Engineer: A glutamate near the target's N terminus lies among the side chains of our nanobody's CDR2 loop. The target is the addiction module toxin RelE from the Parcubacteria group.

Its sequence is: MEIRNFSTDVDKFLESLEEITRSKVSKVLHMLIMVGNEIEMPYSKSLGGGLFELRISGKVPIRIIYCFHENCAILLHAFAKKTDRIAKRELDLAKRRQTAIS

The starting nanobody is: QLQLVETGGGLVKPGGSLRLSCVVSGFSILFQAMAWVRQAPGKELEWVSSISVLGASTYYEDSVKGRFTISTDNAKNTLYLQMSSLKPEDTAVYYCARVATYDIRDLSSLDHWGQGTQVTVSS

Analyst: The structures are modelled, so every effect on binding is a prediction rather than a measurement. Numbering is sequential along each chain, not by an antibody scheme. Each mutant is compared with the parent sequence, the best design so far.

Engineer: Binder Ser28, in CDR1, rests against target Glu15 and makes a backbone hydrogen bond to it. Would you keep Ser28→Asp or drop it?

Analyst: Either way; predicted binding hardly shifts, so serine stays. Aspartate retains those contacts and adds a salt bridge to target Arg22, perhaps offset by repulsion from Glu15.

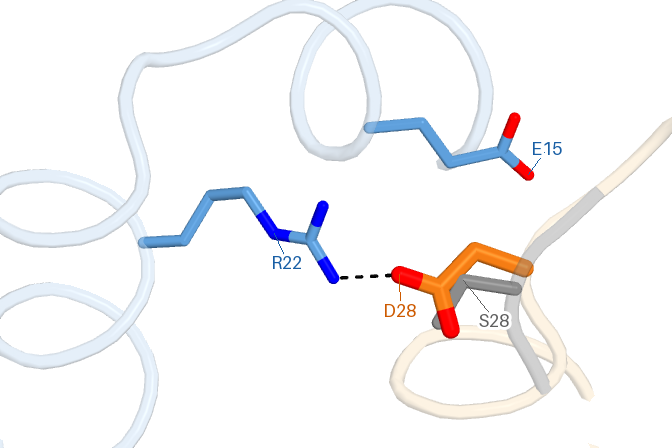
Ser28→Asp, with the old side chain gray, the new one orange, and target Glu15 and Arg22 blue. Dashes in these pictures mark polar contacts in a single prediction; the description keeps to bonds found in a majority of the models.

Engineer: Ser52, in CDR2, touches target Glu2. Is Ser52→His a stronger or weaker binder than the parent sequence?

Analyst: Weaker, by prediction. The mutant has no reliable pose, so I can only suspect that the ring is too bulky.

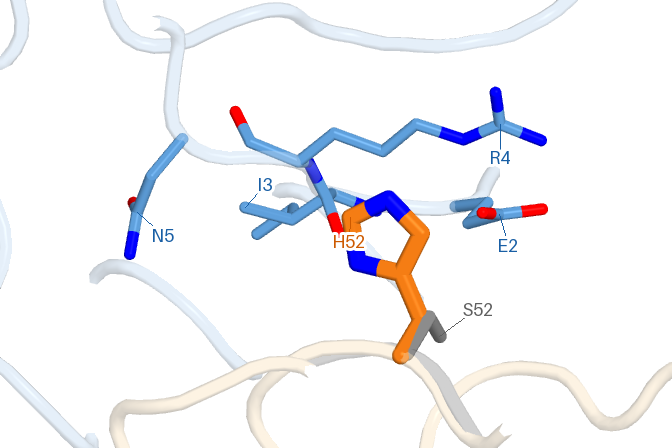
Ser52→His laid onto the parent's pose, near target Glu2, Ile3, Arg4 and Asn5.

Engineer: What would you expect from Ser28→Gly, removing the side chain beside target Glu15?

Analyst: Probably stronger binding, and this becomes the parent sequence. Glycine only grazes Glu15, but binder Leu30 and Phe31 gain backbone hydrogen bonds to it. A more flexible loop may settle better, though binder Tyr102 loses its backbone bond with target Phe6.

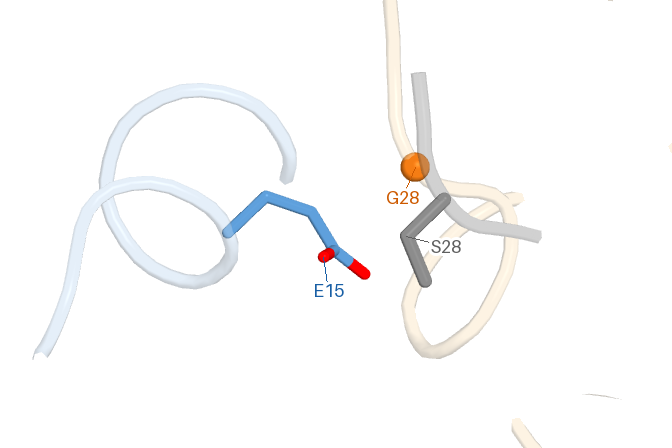
Ser28→Gly beside target Glu15.

Engineer: Would you keep Ser52→Tyr, replacing the serine against target Glu2?

Analyst: Drop it; predicted binding suffers badly. No dependable pose emerges, possibly because a large ring cannot fit there.

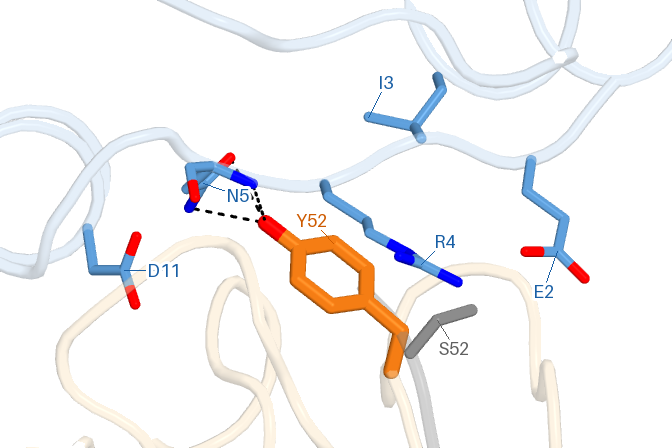
Ser52→Tyr with target Glu2, Ile3, Arg4, Asn5 and Asp11.

Engineer: Tyr102, in CDR3, lies against target Phe6, Ile74 and Ile101, with backbone bonds to Arg4 and Asn5. Is Tyr102→Met stronger or weaker?

Analyst: Stronger in the model, so it carries forward. Methionine keeps those contacts except the Asn5 bond, and a hydrogen bond from binder Gln32 to target Asp11, seen in the starting design, registers again. A flexible nonpolar chain may fit this hydrophobic patch better than a rigid ring.

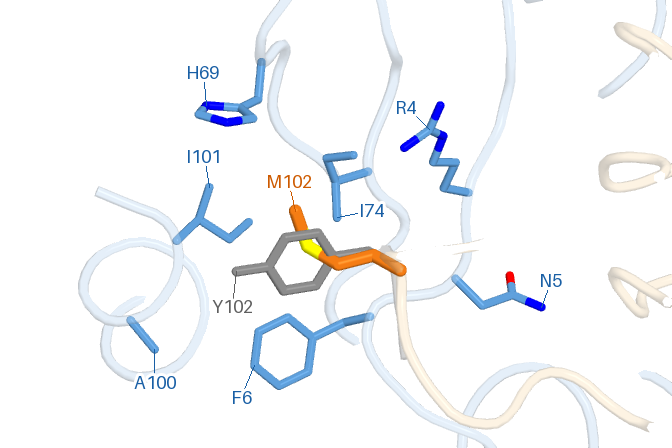
Tyr102→Met among target Arg4, Asn5, Phe6, Ile74 and Ile101.

Engineer: Asp111, in CDR3, only brushes target Thr8. What should Asp111→Gln do to binding, if anything?

Analyst: Probably nothing, and aspartate stays. Glutamine is equally peripheral, which may explain why losing the charge matters so little.

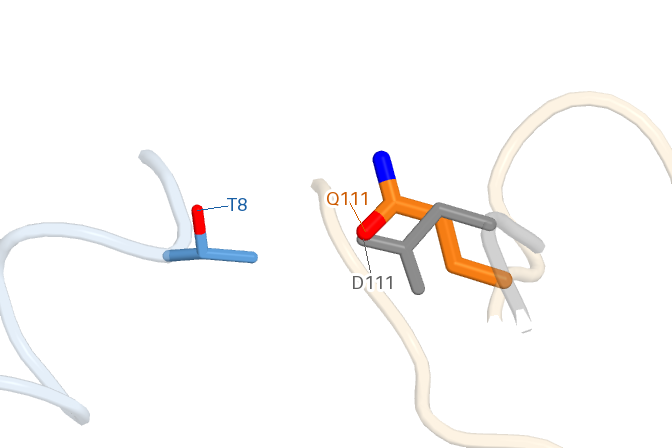
Asp111→Gln near target Thr8.

Engineer: Phe31, in CDR1, nestles among target Leu14, Glu15, Arg22, Val25, Ser26 and Leu29, with backbone bonds to Asn5 and Glu15. Keep or drop Phe31→Ser?

Analyst: Drop it; computed binding falls sharply. The pose is uncertain, but a small polar side chain presumably leaves the space between these helices unfilled.

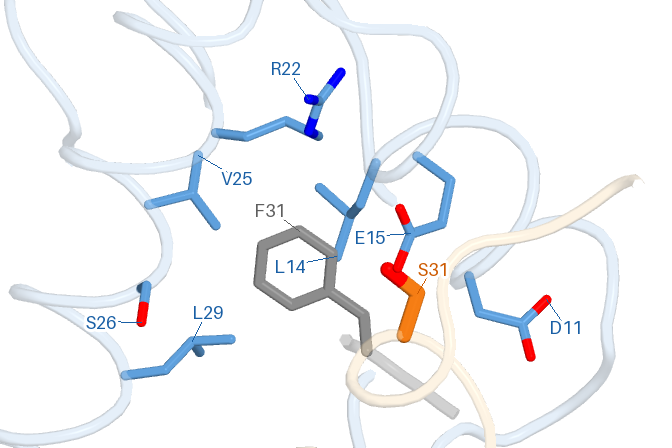
Phe31→Ser laid onto the parent's pose, among target Leu14, Arg22, Val25 and Leu29.

Engineer: Ile104, in CDR3, leans on target Arg4. Is Ile104→Pro stronger or weaker than the parent sequence?

Analyst: Far weaker, as modelled. Proline scarcely reaches Arg4, and binder Met102 loses its backbone bond to that arginine. Proline's constrained backbone may distort the loop.

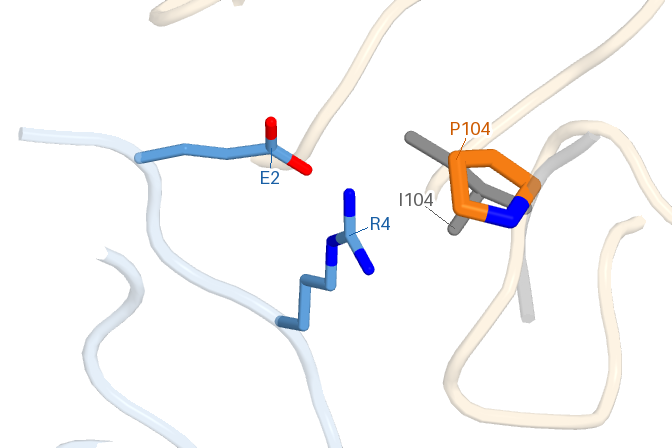
Ile104→Pro beside target Glu2 and Arg4.

Engineer: Tyr59, in CDR2, touches target Glu2 and hydrogen-bonds to it and to Arg4. What do you expect of Tyr59→Phe?

Analyst: Probably weaker binding. The ring still meets Glu2, but the bonds go with the hydroxyl, and binder Ser57 also loses its bond to Glu2. The hydroxyl seems to organize a small polar network.

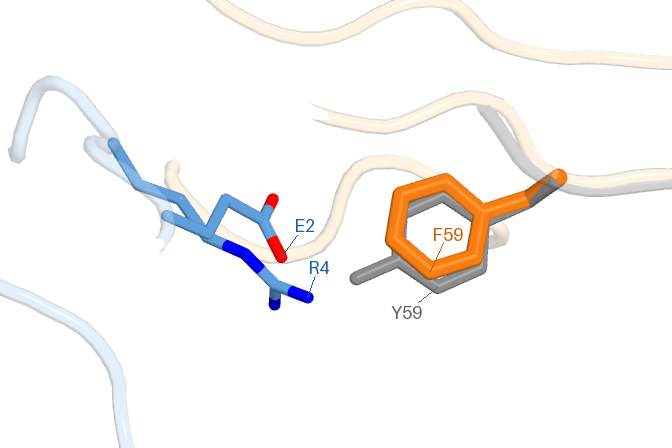
Tyr59→Phe with target Glu2 and Arg4.

Engineer: Leu30, in CDR1, makes a backbone bond to target Glu15. Would you keep Leu30→Phe?

Analyst: Drop it; predicted binding suffers. The bond survives and the ring adds contact with target Ser26, so the contacts don't explain the decline.

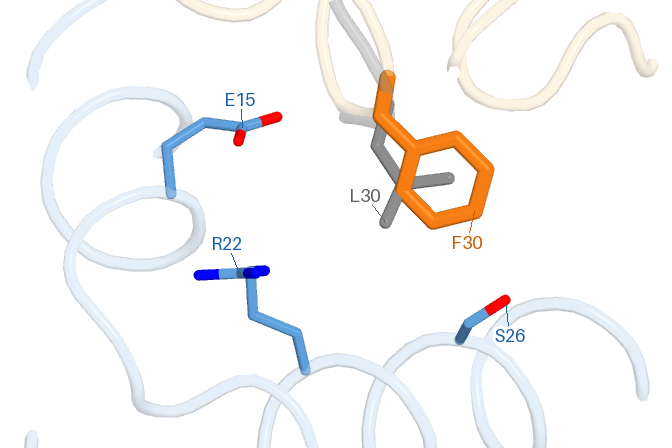
Leu30→Phe near target Glu15, Arg22 and Ser26.

Engineer: Ile104→Asp replaces the isoleucine against target Arg4 with an acid. Stronger or weaker?

Analyst: Weaker, by prediction. No salt bridge forms: the binder adopts a different pose, and aspartate has no stable partner on the target. Opposite charge apparently cannot substitute for nonpolar packing against this arginine.

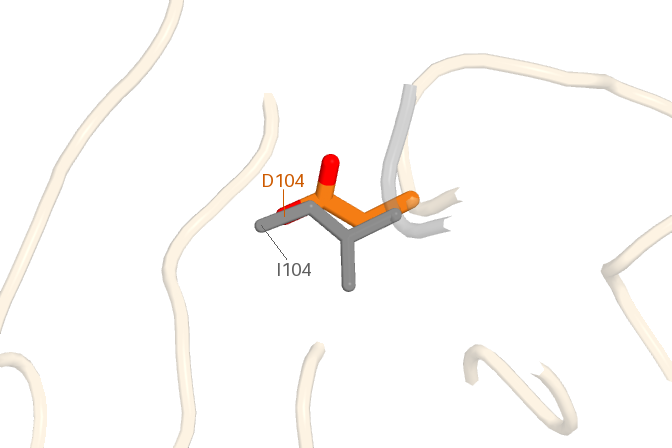
Ile104→Asp, with the parent binder laid onto the mutant's pose and no target residue close enough to draw.

Engineer: Gln32, in CDR1, hydrogen-bonds to target Asp11. What would Gln32→Asn do?

Analyst: Probably weaken binding. Asparagine keeps the bond and presses against Asp11, but binder Leu30 loses its backbone bond to target Glu15. Positioning the shorter amide may tug the loop out of place.

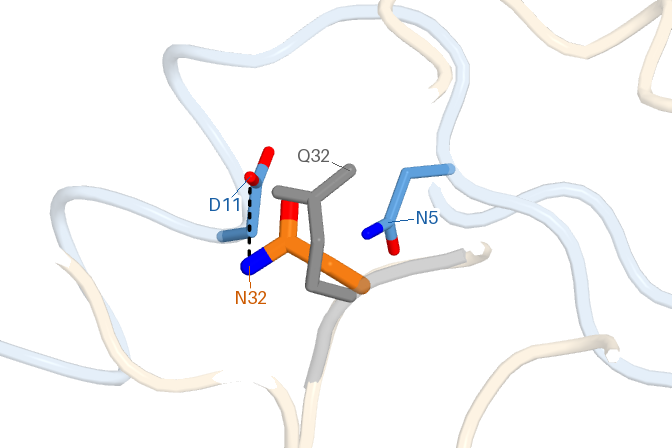
Gln32→Asn beside target Asn5 and Asp11.

Engineer: Returning to the isoleucine on target Arg4, would you keep or drop Ile104→Gln?

Analyst: Drop it; modelled binding is much poorer. Glutamine hydrogen-bonds to target Glu2 and binder Phe31 gains contact with target Asp11, but the packing from position 104 onto Arg4 disappears, as does binder Tyr59's bond to Arg4. The new polar group may disturb the existing network.

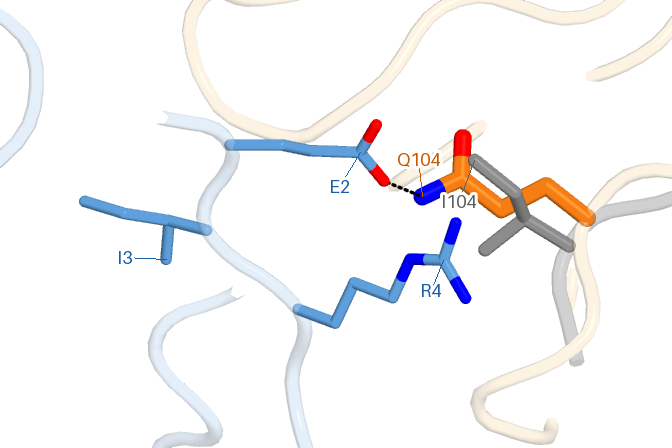
Ile104→Gln with target Glu2, Ile3 and Arg4.

Engineer: Is Leu30→Glu, at the backbone bond to target Glu15, stronger or weaker?

Analyst: Neither; it is predicted about on par, so leucine stays. The bond persists despite the neighboring like charges, perhaps because solvent screens them.

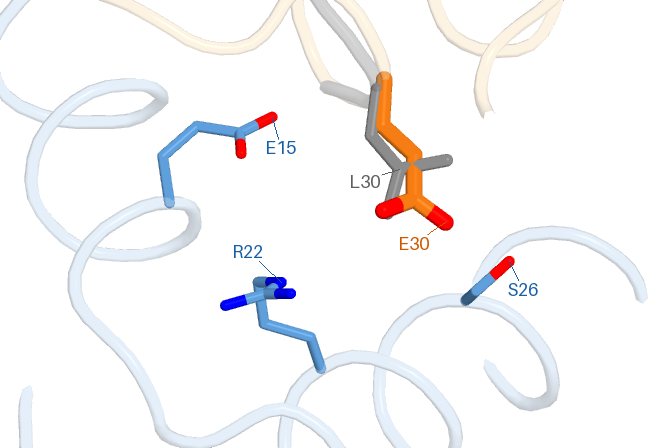
Leu30→Glu near target Glu15, Arg22 and Ser26.

Engineer: Leu54, in CDR2, sits against Leu29, His30 and Ile33 on a target helix. What do you expect from Leu54→Thr?

Analyst: Probably much weaker binding. There is no trustworthy pose to inspect, but threonine is likely too short and polar to cover this largely hydrophobic surface.

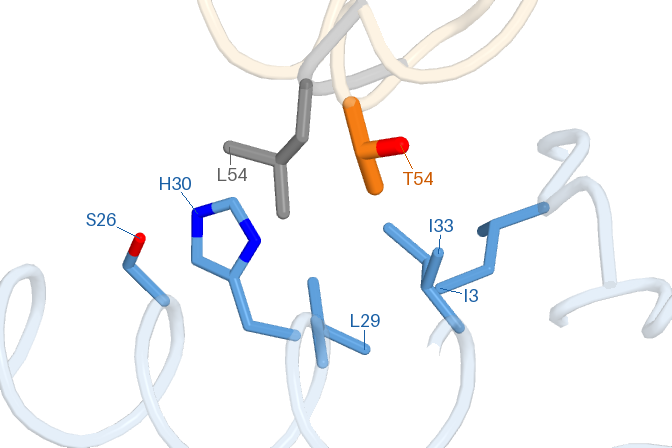
Leu54→Thr laid onto the parent's pose, beside target Leu29, His30 and Ile33.

Engineer: Gln32→Thr changes the residue bonded to target Asp11. Keep it or drop it?

Analyst: Keep it; predicted binding improves, and the mutation joins the parent sequence. Threonine also hydrogen-bonds to Asp11 and, unlike asparagine, preserves binder Leu30's bond to target Glu15. Its compact side chain may need less ordering than glutamine, though the contacts alone don't explain the gain.

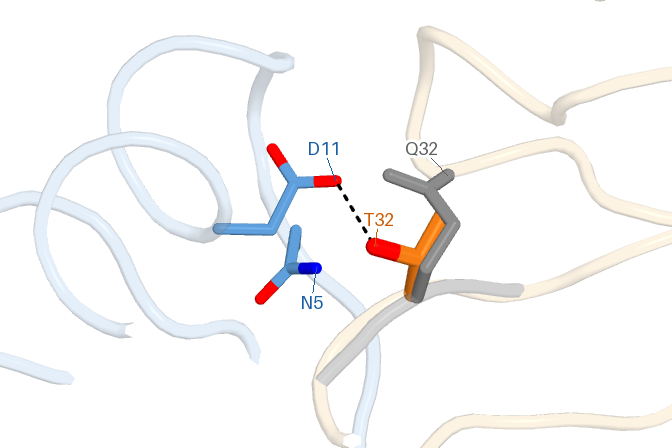
Gln32→Thr beside target Asn5 and Asp11.

Engineer: Is Leu30→Pro stronger or weaker than the parent sequence, with its leucine bonded to target Glu15?

Analyst: Weaker in the model. Proline makes no lasting target contact, and binder Phe31 also loses its bond to Glu15. The likely cause is that proline has no backbone amide hydrogen to donate.

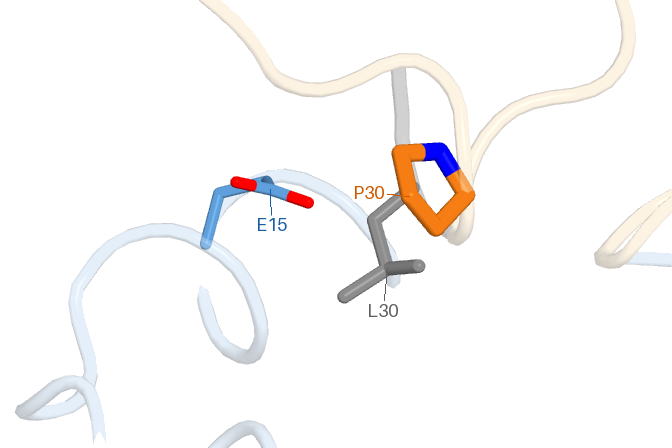
Leu30→Pro near target Glu15.

Engineer: Binder Phe31 spans the helical surface from target Leu14 to Leu29. What should Phe31→Leu do?

Analyst: Probably weaken binding greatly. Leucine retains only the Leu14 contact and the backbone bond to target Asn5. Binder Gly28 gains a backbone bond to target Glu15, while Leu30 loses its own. Hydrophobicity alone seems insufficient without the ring's size and shape.

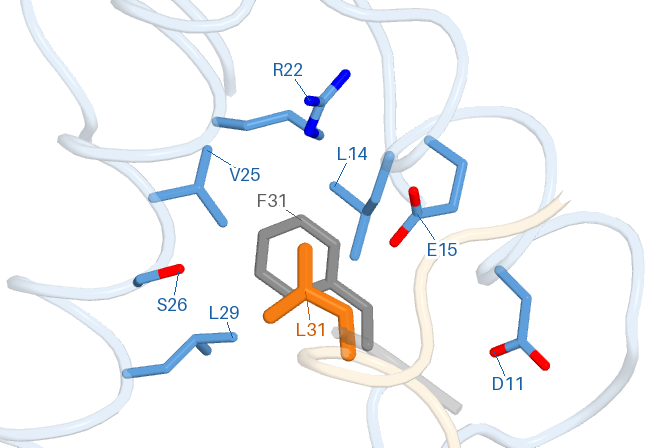
Phe31→Leu among target Leu14, Glu15, Arg22, Val25 and Leu29.

Engineer: Ser52→Arg puts a positive charge where serine touches target Glu2. Would you keep it?

Analyst: Drop it; predicted binding suffers heavily, and the pose is unresolved. As with histidine and tyrosine, crowding is plausible, whatever the charge might offer.

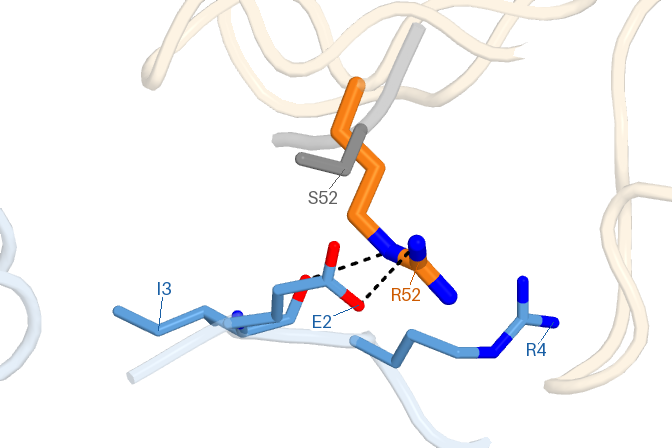
Ser52→Arg with target Glu2, Ile3 and Arg4.

Engineer: Which design ranks best overall?

Analyst: Ser28→Gly/Gln32→Thr/Tyr102→Met, predicted to bind far better than the start. Its interface is confidently modelled, and in it binder Met102 also rests against target Arg4 and has its backbone bond with Asn5.

Its sequence is: QLQLVETGGGLVKPGGSLRLSCVVSGFGILFTAMAWVRQAPGKELEWVSSISVLGASTYYEDSVKGRFTISTDNAKNTLYLQMSSLKPEDTAVYYCARVATMDIRDLSSLDHWGQGTQVTVSS

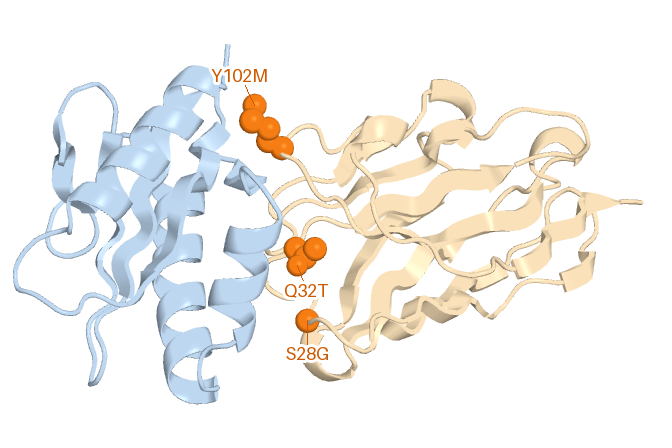
The whole complex, with the target pale blue, the binder pale orange, and Ser28→Gly/Gln32→Thr/Tyr102→Met as orange spheres.

Engineer: So what does this target want from a binder?

Analyst: The predictions favor well-fitted nonpolar side chains: an aromatic Phe31 and a Leu54 against the target's helices, a flexible Met102 on the patch around target Phe6, and Ile104 along target Arg4. Around these they favor hydroxyls, with binder Tyr59 bonding to target Glu2 and Arg4, and binder Thr32 to target Asp11. Small residues do best at binder positions 52 and 28, where Gly28 appears to let the backbone at 30 and 31 engage target Glu15.

They argue against bulk at binder position 52, smaller side chains at 31 or 54, removing the hydroxyl at 59, asparagine at 32, proline or phenylalanine at 30, and proline or polar residues at 104. Placing an opposite charge beside a charged target residue brings no predicted gain in any of these mutants, so fit appears to matter more here than charge pairing.